Substitutions in a minibinder against an archaeal SRPBCC family protein

The starting design was a 94-residue minibinder that sat with its second and third helices, and the loop between them, against an SRPBCC family protein from Archaea. All structures and effects on binding described here were computed, so they are presumably reasonable guesses, but none was measured.

Target sequence: MQRYEKKIKIESSPEKIYNIVLDDFNTPKWNPTVSAVIETENNKIQLDTDLGGFTITNTETDENKSVIWRMEESDLESIEYILTPKTKATEVTICIEFDNKKLLKLLKKTANLCLTGLKNYIEFIEKGGDPELYNKWDLLVTP

Starting design: SMTEEVEEFVAKFPEEERAKVKIAIRRFYYIMKIFKQEDPNVEELREDFEFLAEKIAKKLPSKISSERLLKFLRKLAELVLELGDELEIDFSKN

The predicted pose of the binder on its target:
């Protein structure tokens, strides 16, 4: 079992971040690594990601503090977001558990992309941005 | 231009698939640009890009469409590795 953690500071409250992260079907709007989220026949949620499809078997929450998605036997065992309040911001930690150590370098890049995507979206909203006009790639690709 | 090449390539697909194909190309392009900015190791990037290209192309419903898209994504990956920030593709119609 391999584990990777990455942190980012997002200028928003833990409550707002928690509600956005928990909203599974809205994930493609902000997360560059997720292209679609669908509900399967057994009321499970499937993520279509750049790493493949992942079916969520269980979601564990601690309100405004953490969300963990656990997945069926696949390249990823779990994805967790941990929210730590800071002055005028929240420290958001993504924690990924997986078995195949060959994926570590790719998962580091993917995790950083997820966190940066989340930060860009939430801070766009905090500045009065219209979610319907949001383009998740605009701030990620530098000249 | 590469923007025109992407548009021409997307047009080769059945109309009902074109939006998905364009989204796949755009997503792959942006992820590659971001990863290249952060990692100087071309051989690791090439391996990462091949893995991503295969996963992305598999999402199309038709094997023919998947194989066609995969071939294009591989070409695009080599261009990103060669040109980096000098390669620009316009996806303003999100």
């Amino acid at each position: 079992m391999q584990r990777y953690e990455k942190k980012i500071k997002i200028e928003s409250s833990p409550e707002k971040i928690y509600n956005i992260v928990l909203d599974d079907f809205n994930t493609p709007k902000w997360n560059p690594t997720v292209s679609a989220v669908i509900e399967t026949e057994n009321n499970k949620i499937q993520l279509d990601t750049d790493l493949g499809g992942f079916t969520i078997t269980n979601t564990e929450t601690d309100e405004n503090k953490s969300v963990i998605w656990r997945m069926e036997e696949s390249d990823l065992e779990s994805i967790e977001y941990i929210l730590t309040p800071k002055t005028k911001a929240t420290e958001v930690t993504i924690c990924i558990e997986f078995d195949n150590k060959k994926l570590l370098k790719l998962l580091k890049k993917t995790a950083n992309l997820c966190l940066t995507g989340l930060k860009n979206y939430i801070e766009f909203i905090e500045k009065g941005g219209d979610p319907e006009l949001y383009n998740k790639w605009d701030l990620l690709v530098t000249p | 231009s590469m923007t025109e090449e992407v548009e021409e390539f997307v047009a080769k697909f059945p109309e009902e698939e074109r939006a998905k194909v364009k989204i796949a190309i755009r997503r792959f392009y942006y992820i590659m640009k971001i990863f290249k900015q952060e990692d100087p190791n071309v051989e690791e990037l090439r391996e990462d890009f091949e893995f991503l290209a295969e996963k992305i192309a598999k999402k199309l419903p038709s094997k023919i469409s998947s194989e066609r898209l995969l071939k294009f994504l591989r070409k695009l990956a080599e261009l990103v590795l060669e040109l980096g920030d000098e390669l620009e593709i316009d996806f303003s119609k999100n």

Binder helix 2 ran from the target's P32, T33 and S35, past its W137, L140 and V141, to the target helix bearing L106, K109 and L113. Acidic residues in the binder's loop and early in helix 3 paired with target K105 and K109, while the rest of helix 3 lay along the target's strand and loop from D48 to G52. Each step below was made on the template, meaning the best design up to that point, and compared with it.

Step 1. The substitution was F to D at position 35, in helix 2, where the phenylalanine had rested against target L106 and K109. The variant, modelled in complex with the target, was seemingly a much weaker binder. It could not be placed on the target with confidence, and the template was kept. Aspartate probably could not replace a ring that covered a leucine and the hydrocarbon part of a lysine, since burying a charge is costly.

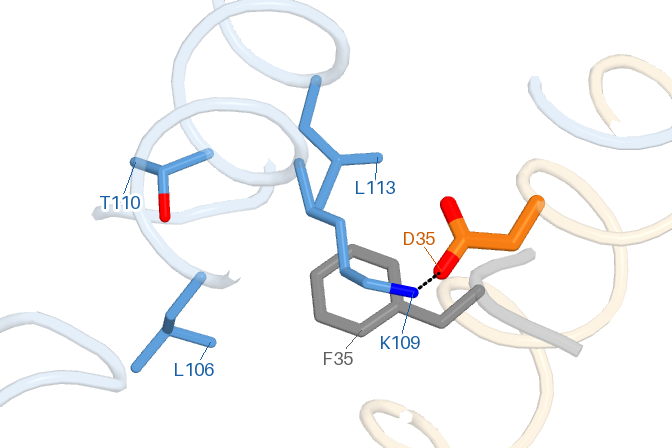
F to D at position 35, with the old side chain in gray, the new one in orange and target L106, K109, T110 and L113 in blue. The close-ups each come from a single predicted structure, whose polar contacts are dashed; only those that persist from model to model count as bonds in the text.

Step 2. This step combined D to E at position 39, in the loop, with E to R at position 44, in helix 3. Binder D39 had formed a salt bridge with target K109, and binder E44 with target K105. Predicted binding affinity following the pair turned out lower, and neither was retained. No reliable arrangement of the complex emerged. Arginine facing a lysine suggested charge repulsion, though the longer acid in the loop may also have contributed.

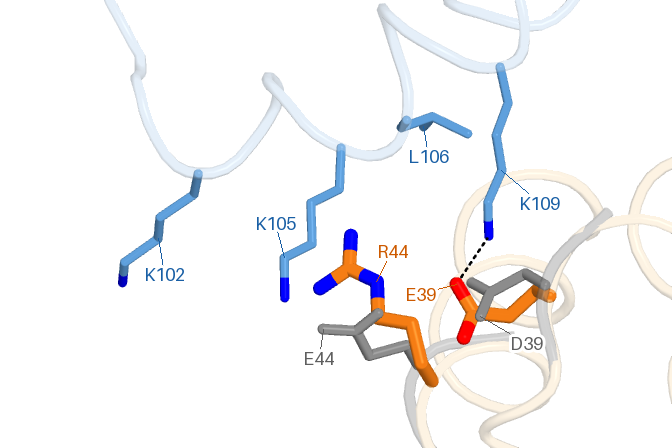
D to E at position 39 and E to R at position 44, with target K102, K105, L106 and K109.

Step 3. The change was L to F at position 45, a helix 3 residue that had only grazed target K109. The variant showed greatly reduced predicted binding to the target and was dropped. Its placement was uncertain, and so slight an original contact did not explain the loss. The bulkier ring may have disturbed the packing of the binder's own helices.

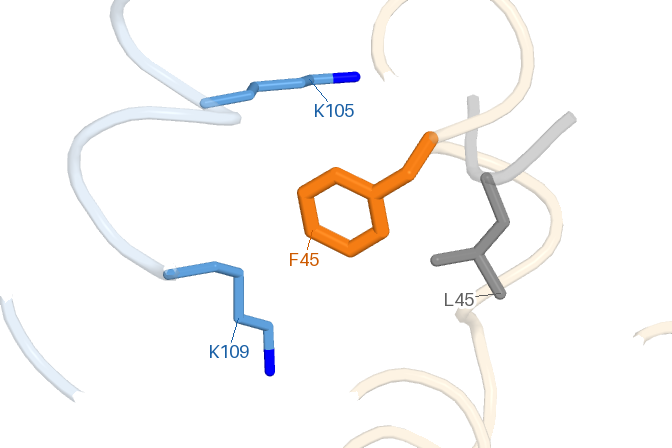
L to F at position 45, beside target K105 and K109.

Step 4. Helix 2 received I to L at position 34 and F to W at position 35. The isoleucine had lain against target L113 and L140, and the phenylalanine against target L106 and K109. The prediction classified this mutant as strongly affinity-reducing, so the template stood. There was no dependable bound structure to inspect. Both new residues were hydrophobic, which suggested that shape mattered on this patch, although the loss could not be assigned to either alone.

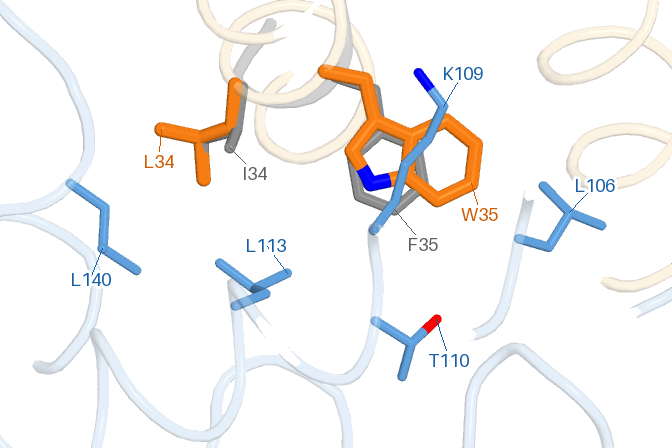
I to L at position 34 and F to W at position 35, with target L106, K109, T110, L113 and L140.

Step 5. F to I at position 35 was paired with E to P at position 38, at the end of helix 2. Binder F35 had contacted target L106 and K109, and binder E38 had hydrogen-bonded to target N112. Modelled with the target, the variant appeared to be a far weaker binder and was set aside. It found no convincing position on the target. Proline, lacking a backbone amide hydrogen, may have distorted the helix end, and isoleucine may have filled the ring's space poorly.

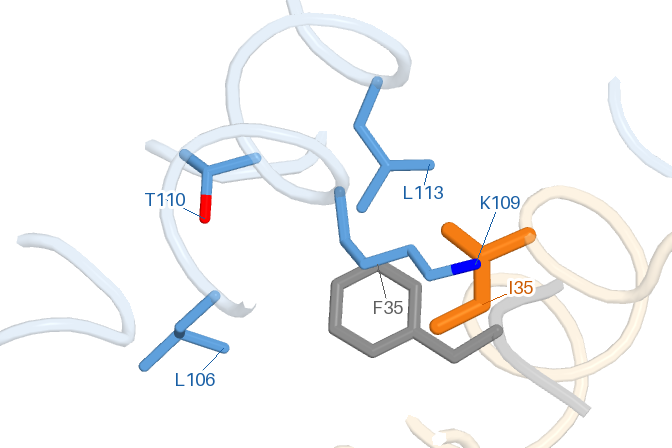
F to I at position 35, among target L106, K109, T110 and L113.

Step 6. The substitution was Q to A at position 37, in helix 2, where the glutamine had made a hydrogen bond to target T142. Computed affinity came out about the same, and the template did not change. Alanine held no lasting contact with the target, while elsewhere binder R27 gained a salt bridge to target D50. The glutamine's bond was probably worth little, as is common where water can take a partner's place.

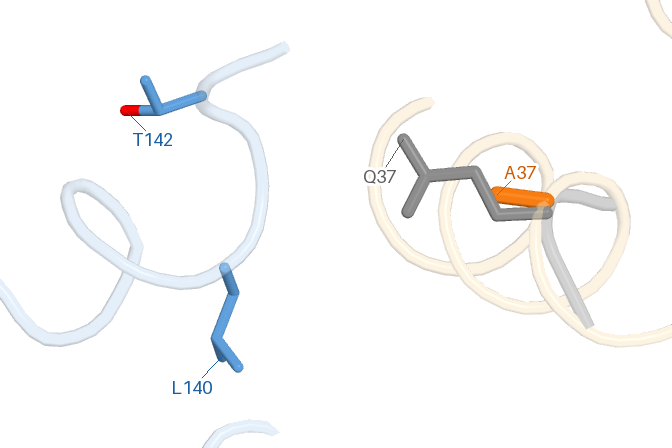
Q to A at position 37, near target L140 and T142.

Step 7. The change was K to L at position 59, in helix 3. The lysine had leaned on target D48 and hydrogen-bonded to target S35 and the backbone of target T49. The variant showed greatly improved predicted binding and became the template. Leucine settled against target D48 and G52. Binder R27 gained a hydrogen bond to target S35 and contact with target T49, and binder I31 reached target L113. Lost were the bonds from binder R27 to the target's P32 backbone and from binder E38 to target N112. A nonpolar side chain may have fitted better beside the glycine, without the cost of stripping water from a lysine.

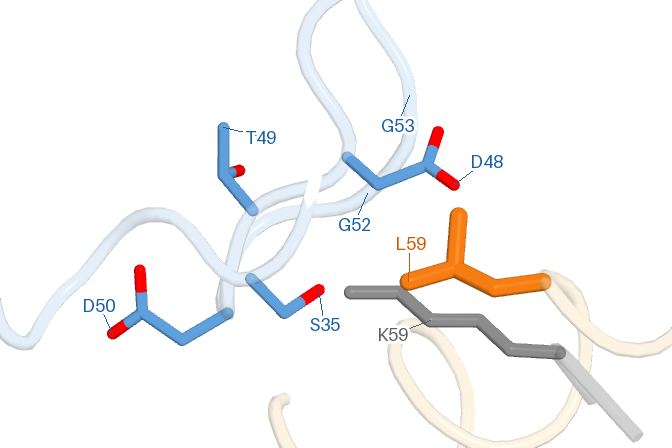
K to L at position 59, with target S35, D48, T49, D50, G52 and G53.

Step 8. Helix 2 received R to V at position 27. The arginine had hydrogen-bonded to the target's S35 and the backbone of its T33 and T49, and had also lain against target W137. The mutant was classed as severely affinity-reducing in the prediction and was not kept. Its bound position could not be established. A small, branched, nonpolar side chain may have left this largely polar patch without suitable partners.

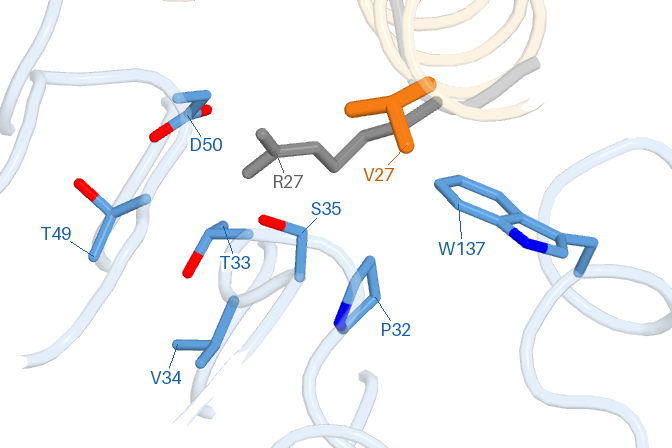
R to V at position 27, with target P32, T33, V34, S35, T49, D50 and W137.

Step 9. The substitution was D to P at position 39, where the aspartate had touched target K109 from the binder's loop. The modelled variant was seemingly a much weaker binder, and the template remained. No trustworthy contacts could be read from it. Proline both removed a negative charge near the lysine and restricted the backbone between the two binding helices, and either could have mattered.

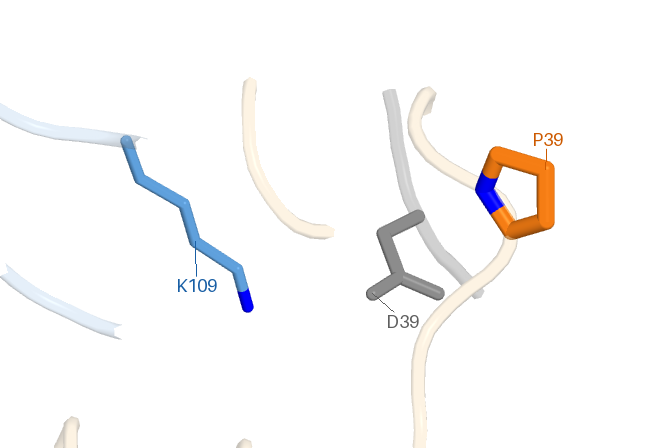
D to P at position 39, with the variant laid onto the earlier design's pose beside target K109.

Step 10. The change was K to H at position 55, in helix 3. The lysine had stretched over target L51 and G52 and formed a salt bridge with target D75. Predicted affinity following the substitution turned out essentially unchanged, so lysine stayed. Histidine still met target L51 and G52 but lacked the salt bridge, and binder R27 lost its hold on target T49. Covering the target loop seemed to matter more here than pairing charges.

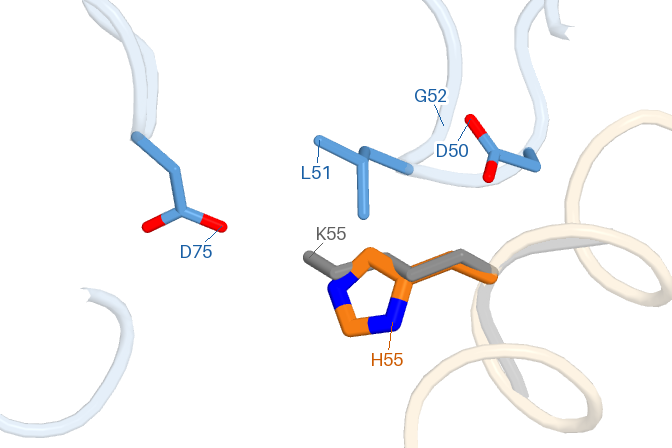
K to H at position 55, with target D50, L51, G52 and D75.

Step 11. This step combined F to D at position 35 with E to L at position 38. In the template, binder F35 had rested on target K109, and binder E38 had just brushed target N112. The variant showed sharply reduced computed binding and was discarded. The complex had no well-defined geometry. The same aspartate had been very damaging alone in step 1, making it the likelier cause and leaving the leucine's effect unknown.

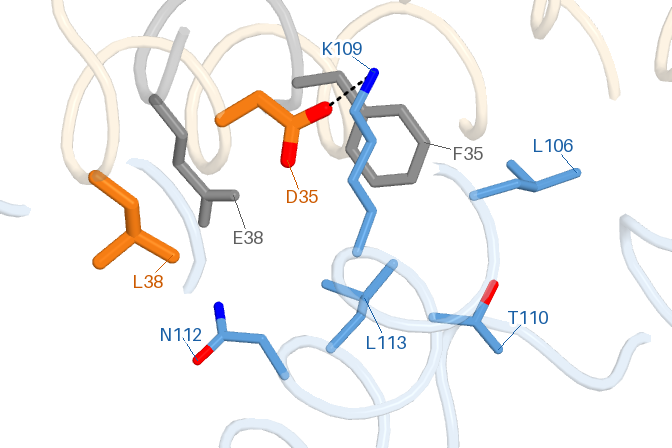
F to D at position 35 and E to L at position 38, with target L106, K109, T110, N112 and L113.

Step 12. Helix 3 received F to Y at position 51 and L to M at position 52. The phenylalanine had nestled among target L51, L103 and L106, and the binder's leucine against target D50 and L106. The prediction classified the mutant as affinity-enhancing, and both substitutions entered the template. Each new residue kept its predecessor's contacts, and the tyrosine added a hydrogen bond to target D75. A hydroxyl reaching an acid at the edge of a hydrophobic patch was a plausible reason, but the flexible methionine may also have fitted better, and neither was tested alone.

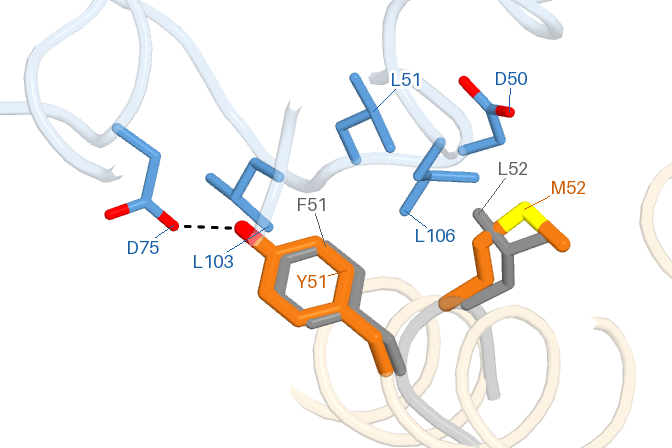
F to Y at position 51 and L to M at position 52, with target D50, L51, D75, L103 and L106.

Step 13. The substitution was Q to S at position 37, where the glutamine by then only skimmed target L140, V141 and T142. Modelled in the complex, the variant was seemingly no different as a binder, and it was not carried forward. Serine made no persistent contact with the target. As with alanine, the result suggested a position at the margin of the interface.

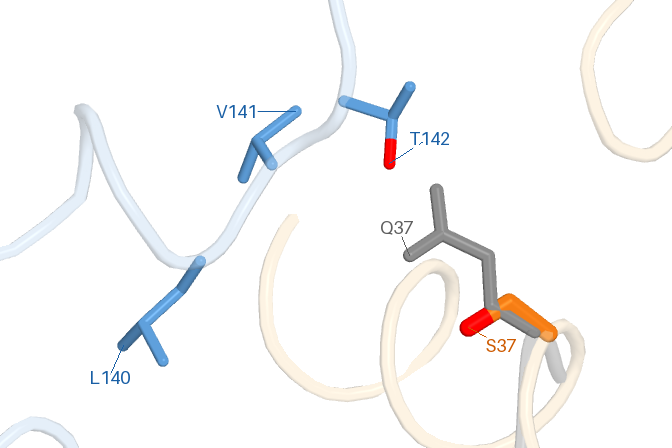
Q to S at position 37, near target L140, V141 and T142.

Step 14. The change was R to D at position 27. The arginine had contacted target S35, T49 and W137, with hydrogen bonds to the serine and the threonine's backbone. Predicted affinity following this charge reversal turned out higher, and the variant became the template. Aspartate touched only target W137, while binder K20 gained a salt bridge with target D48. The arginine's bonds were therefore dispensable in this template, and their removal alone was a doubtful explanation for step 8. The site may have preferred a polar residue to valine, and removing a positive charge may have helped binder K20 approach the target's acid.

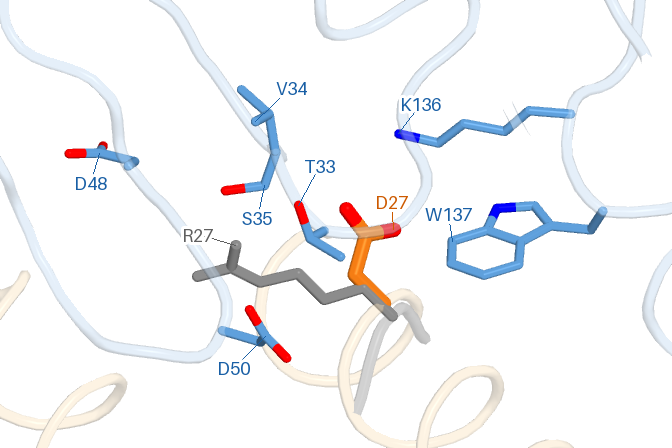
R to D at position 27, with target T33, V34, S35, D48, D50, K136 and W137.

Step 15. D to I at position 48 was paired with K to Q at position 55, both in helix 3. The binder's D48 had touched target L106 and formed a salt bridge with target K109, while its K55 had done likewise with target L51 and D75, respectively. The variant showed roughly unchanged predicted binding, and the template was kept. Isoleucine lay against target L106 and K109, and glutamine against target L51, which binder Y51 no longer touched. The lost salt bridges may have contributed little, or new nonpolar packing may have offset their removal.

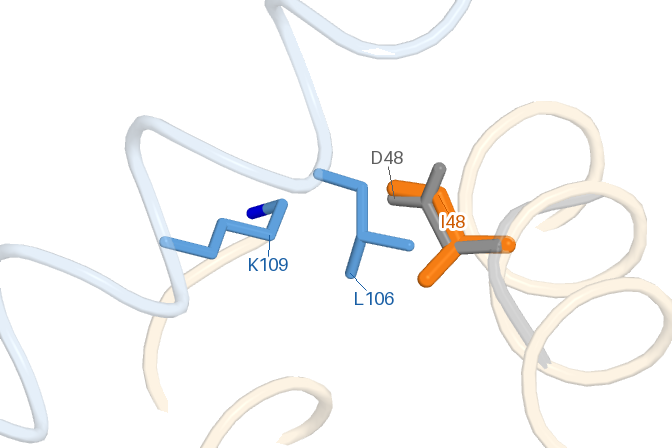
D to I at binder position 48, beside target L106 and K109.

Step 16. The substitution was L to V at position 45, where the leucine had made only glancing contact with target K109. The mutant was classed as affinity-neutral by prediction and was not adopted. Valine touched that lysine just as lightly. Elsewhere, binder I34 parted from target L113, and binder Q37 lost a hydrogen bond to target T142. Together with step 3, this suggested room for a smaller aliphatic residue but not for an aromatic ring.

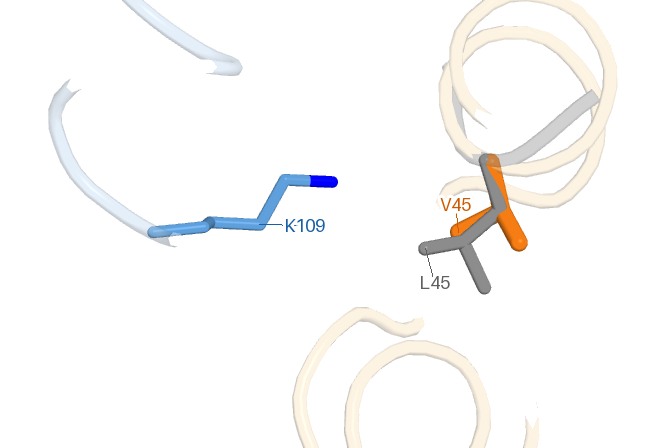
L to V at position 45, beside target K109.

Step 17. The change was Q to D at position 37, whose glutamine had hydrogen-bonded to target T142 in this template. The variant, modelled with the target, seemed about as strong a binder, and glutamine stayed. Aspartate formed no stable contact there, again suggesting that little depended on this side chain.

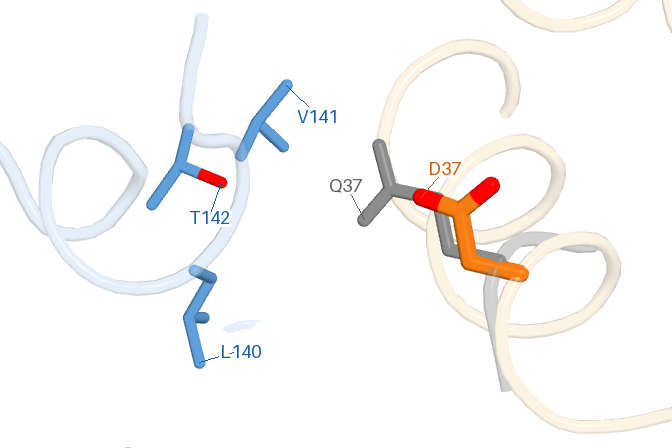
Q to D at position 37, near target L140, V141 and T142.

The best design of the series was the template from step 14. It carried R to D at position 27, F to Y at position 51, L to M at position 52 and K to L at position 59. Its predicted binding ranked far above that of the start, and its interface was modelled with confidence.

Final design: SMTEEVEEFVAKFPEEERAKVKIAIRDFYYIMKIFKQEDPNVEELREDFEYMAEKIAKLLPSKISSERLLKFLRKLAELVLELGDELEIDFSKN

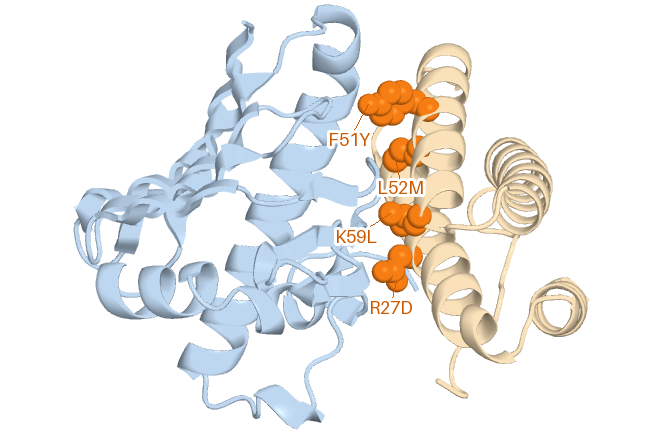
The whole final complex, with the target in pale blue, the binder in pale orange and the side chains that differ from the start as orange spheres.

Overall, the predictions favored a hydrophobic face bordered by polar and charged residues. On binder helix 2, Y30, I31 and I34 covered the target's L113, W137, L140 and V141, and phenylalanine was preferred at position 35, against target K109. On helix 3, the clearest preference was for leucine over lysine at position 59, against target D48 and G52. Tyrosine at 51 and methionine at 52 were favored as a pair, covering the leucine patch around target L106 and reaching target D75. At the border, aspartate ranked above arginine at binder position 27, with binder K20 pairing with target D48, and the acids at binder positions 39 and 44 were best left facing target K109 and K105.

Binder position 37 accepted every residue tried, position 55 took histidine, and positions 48 and 55 together could give up their salt bridges while keeping contact with the target. The predictions argued against aspartate at binder position 35, valine at 27, proline at 39 and phenylalanine at 45, where an aliphatic residue was preferred. They also disfavored the paired changes that reshaped positions 34 and 35, put proline at 38 or reversed the charge at 44, although those effects were not isolated.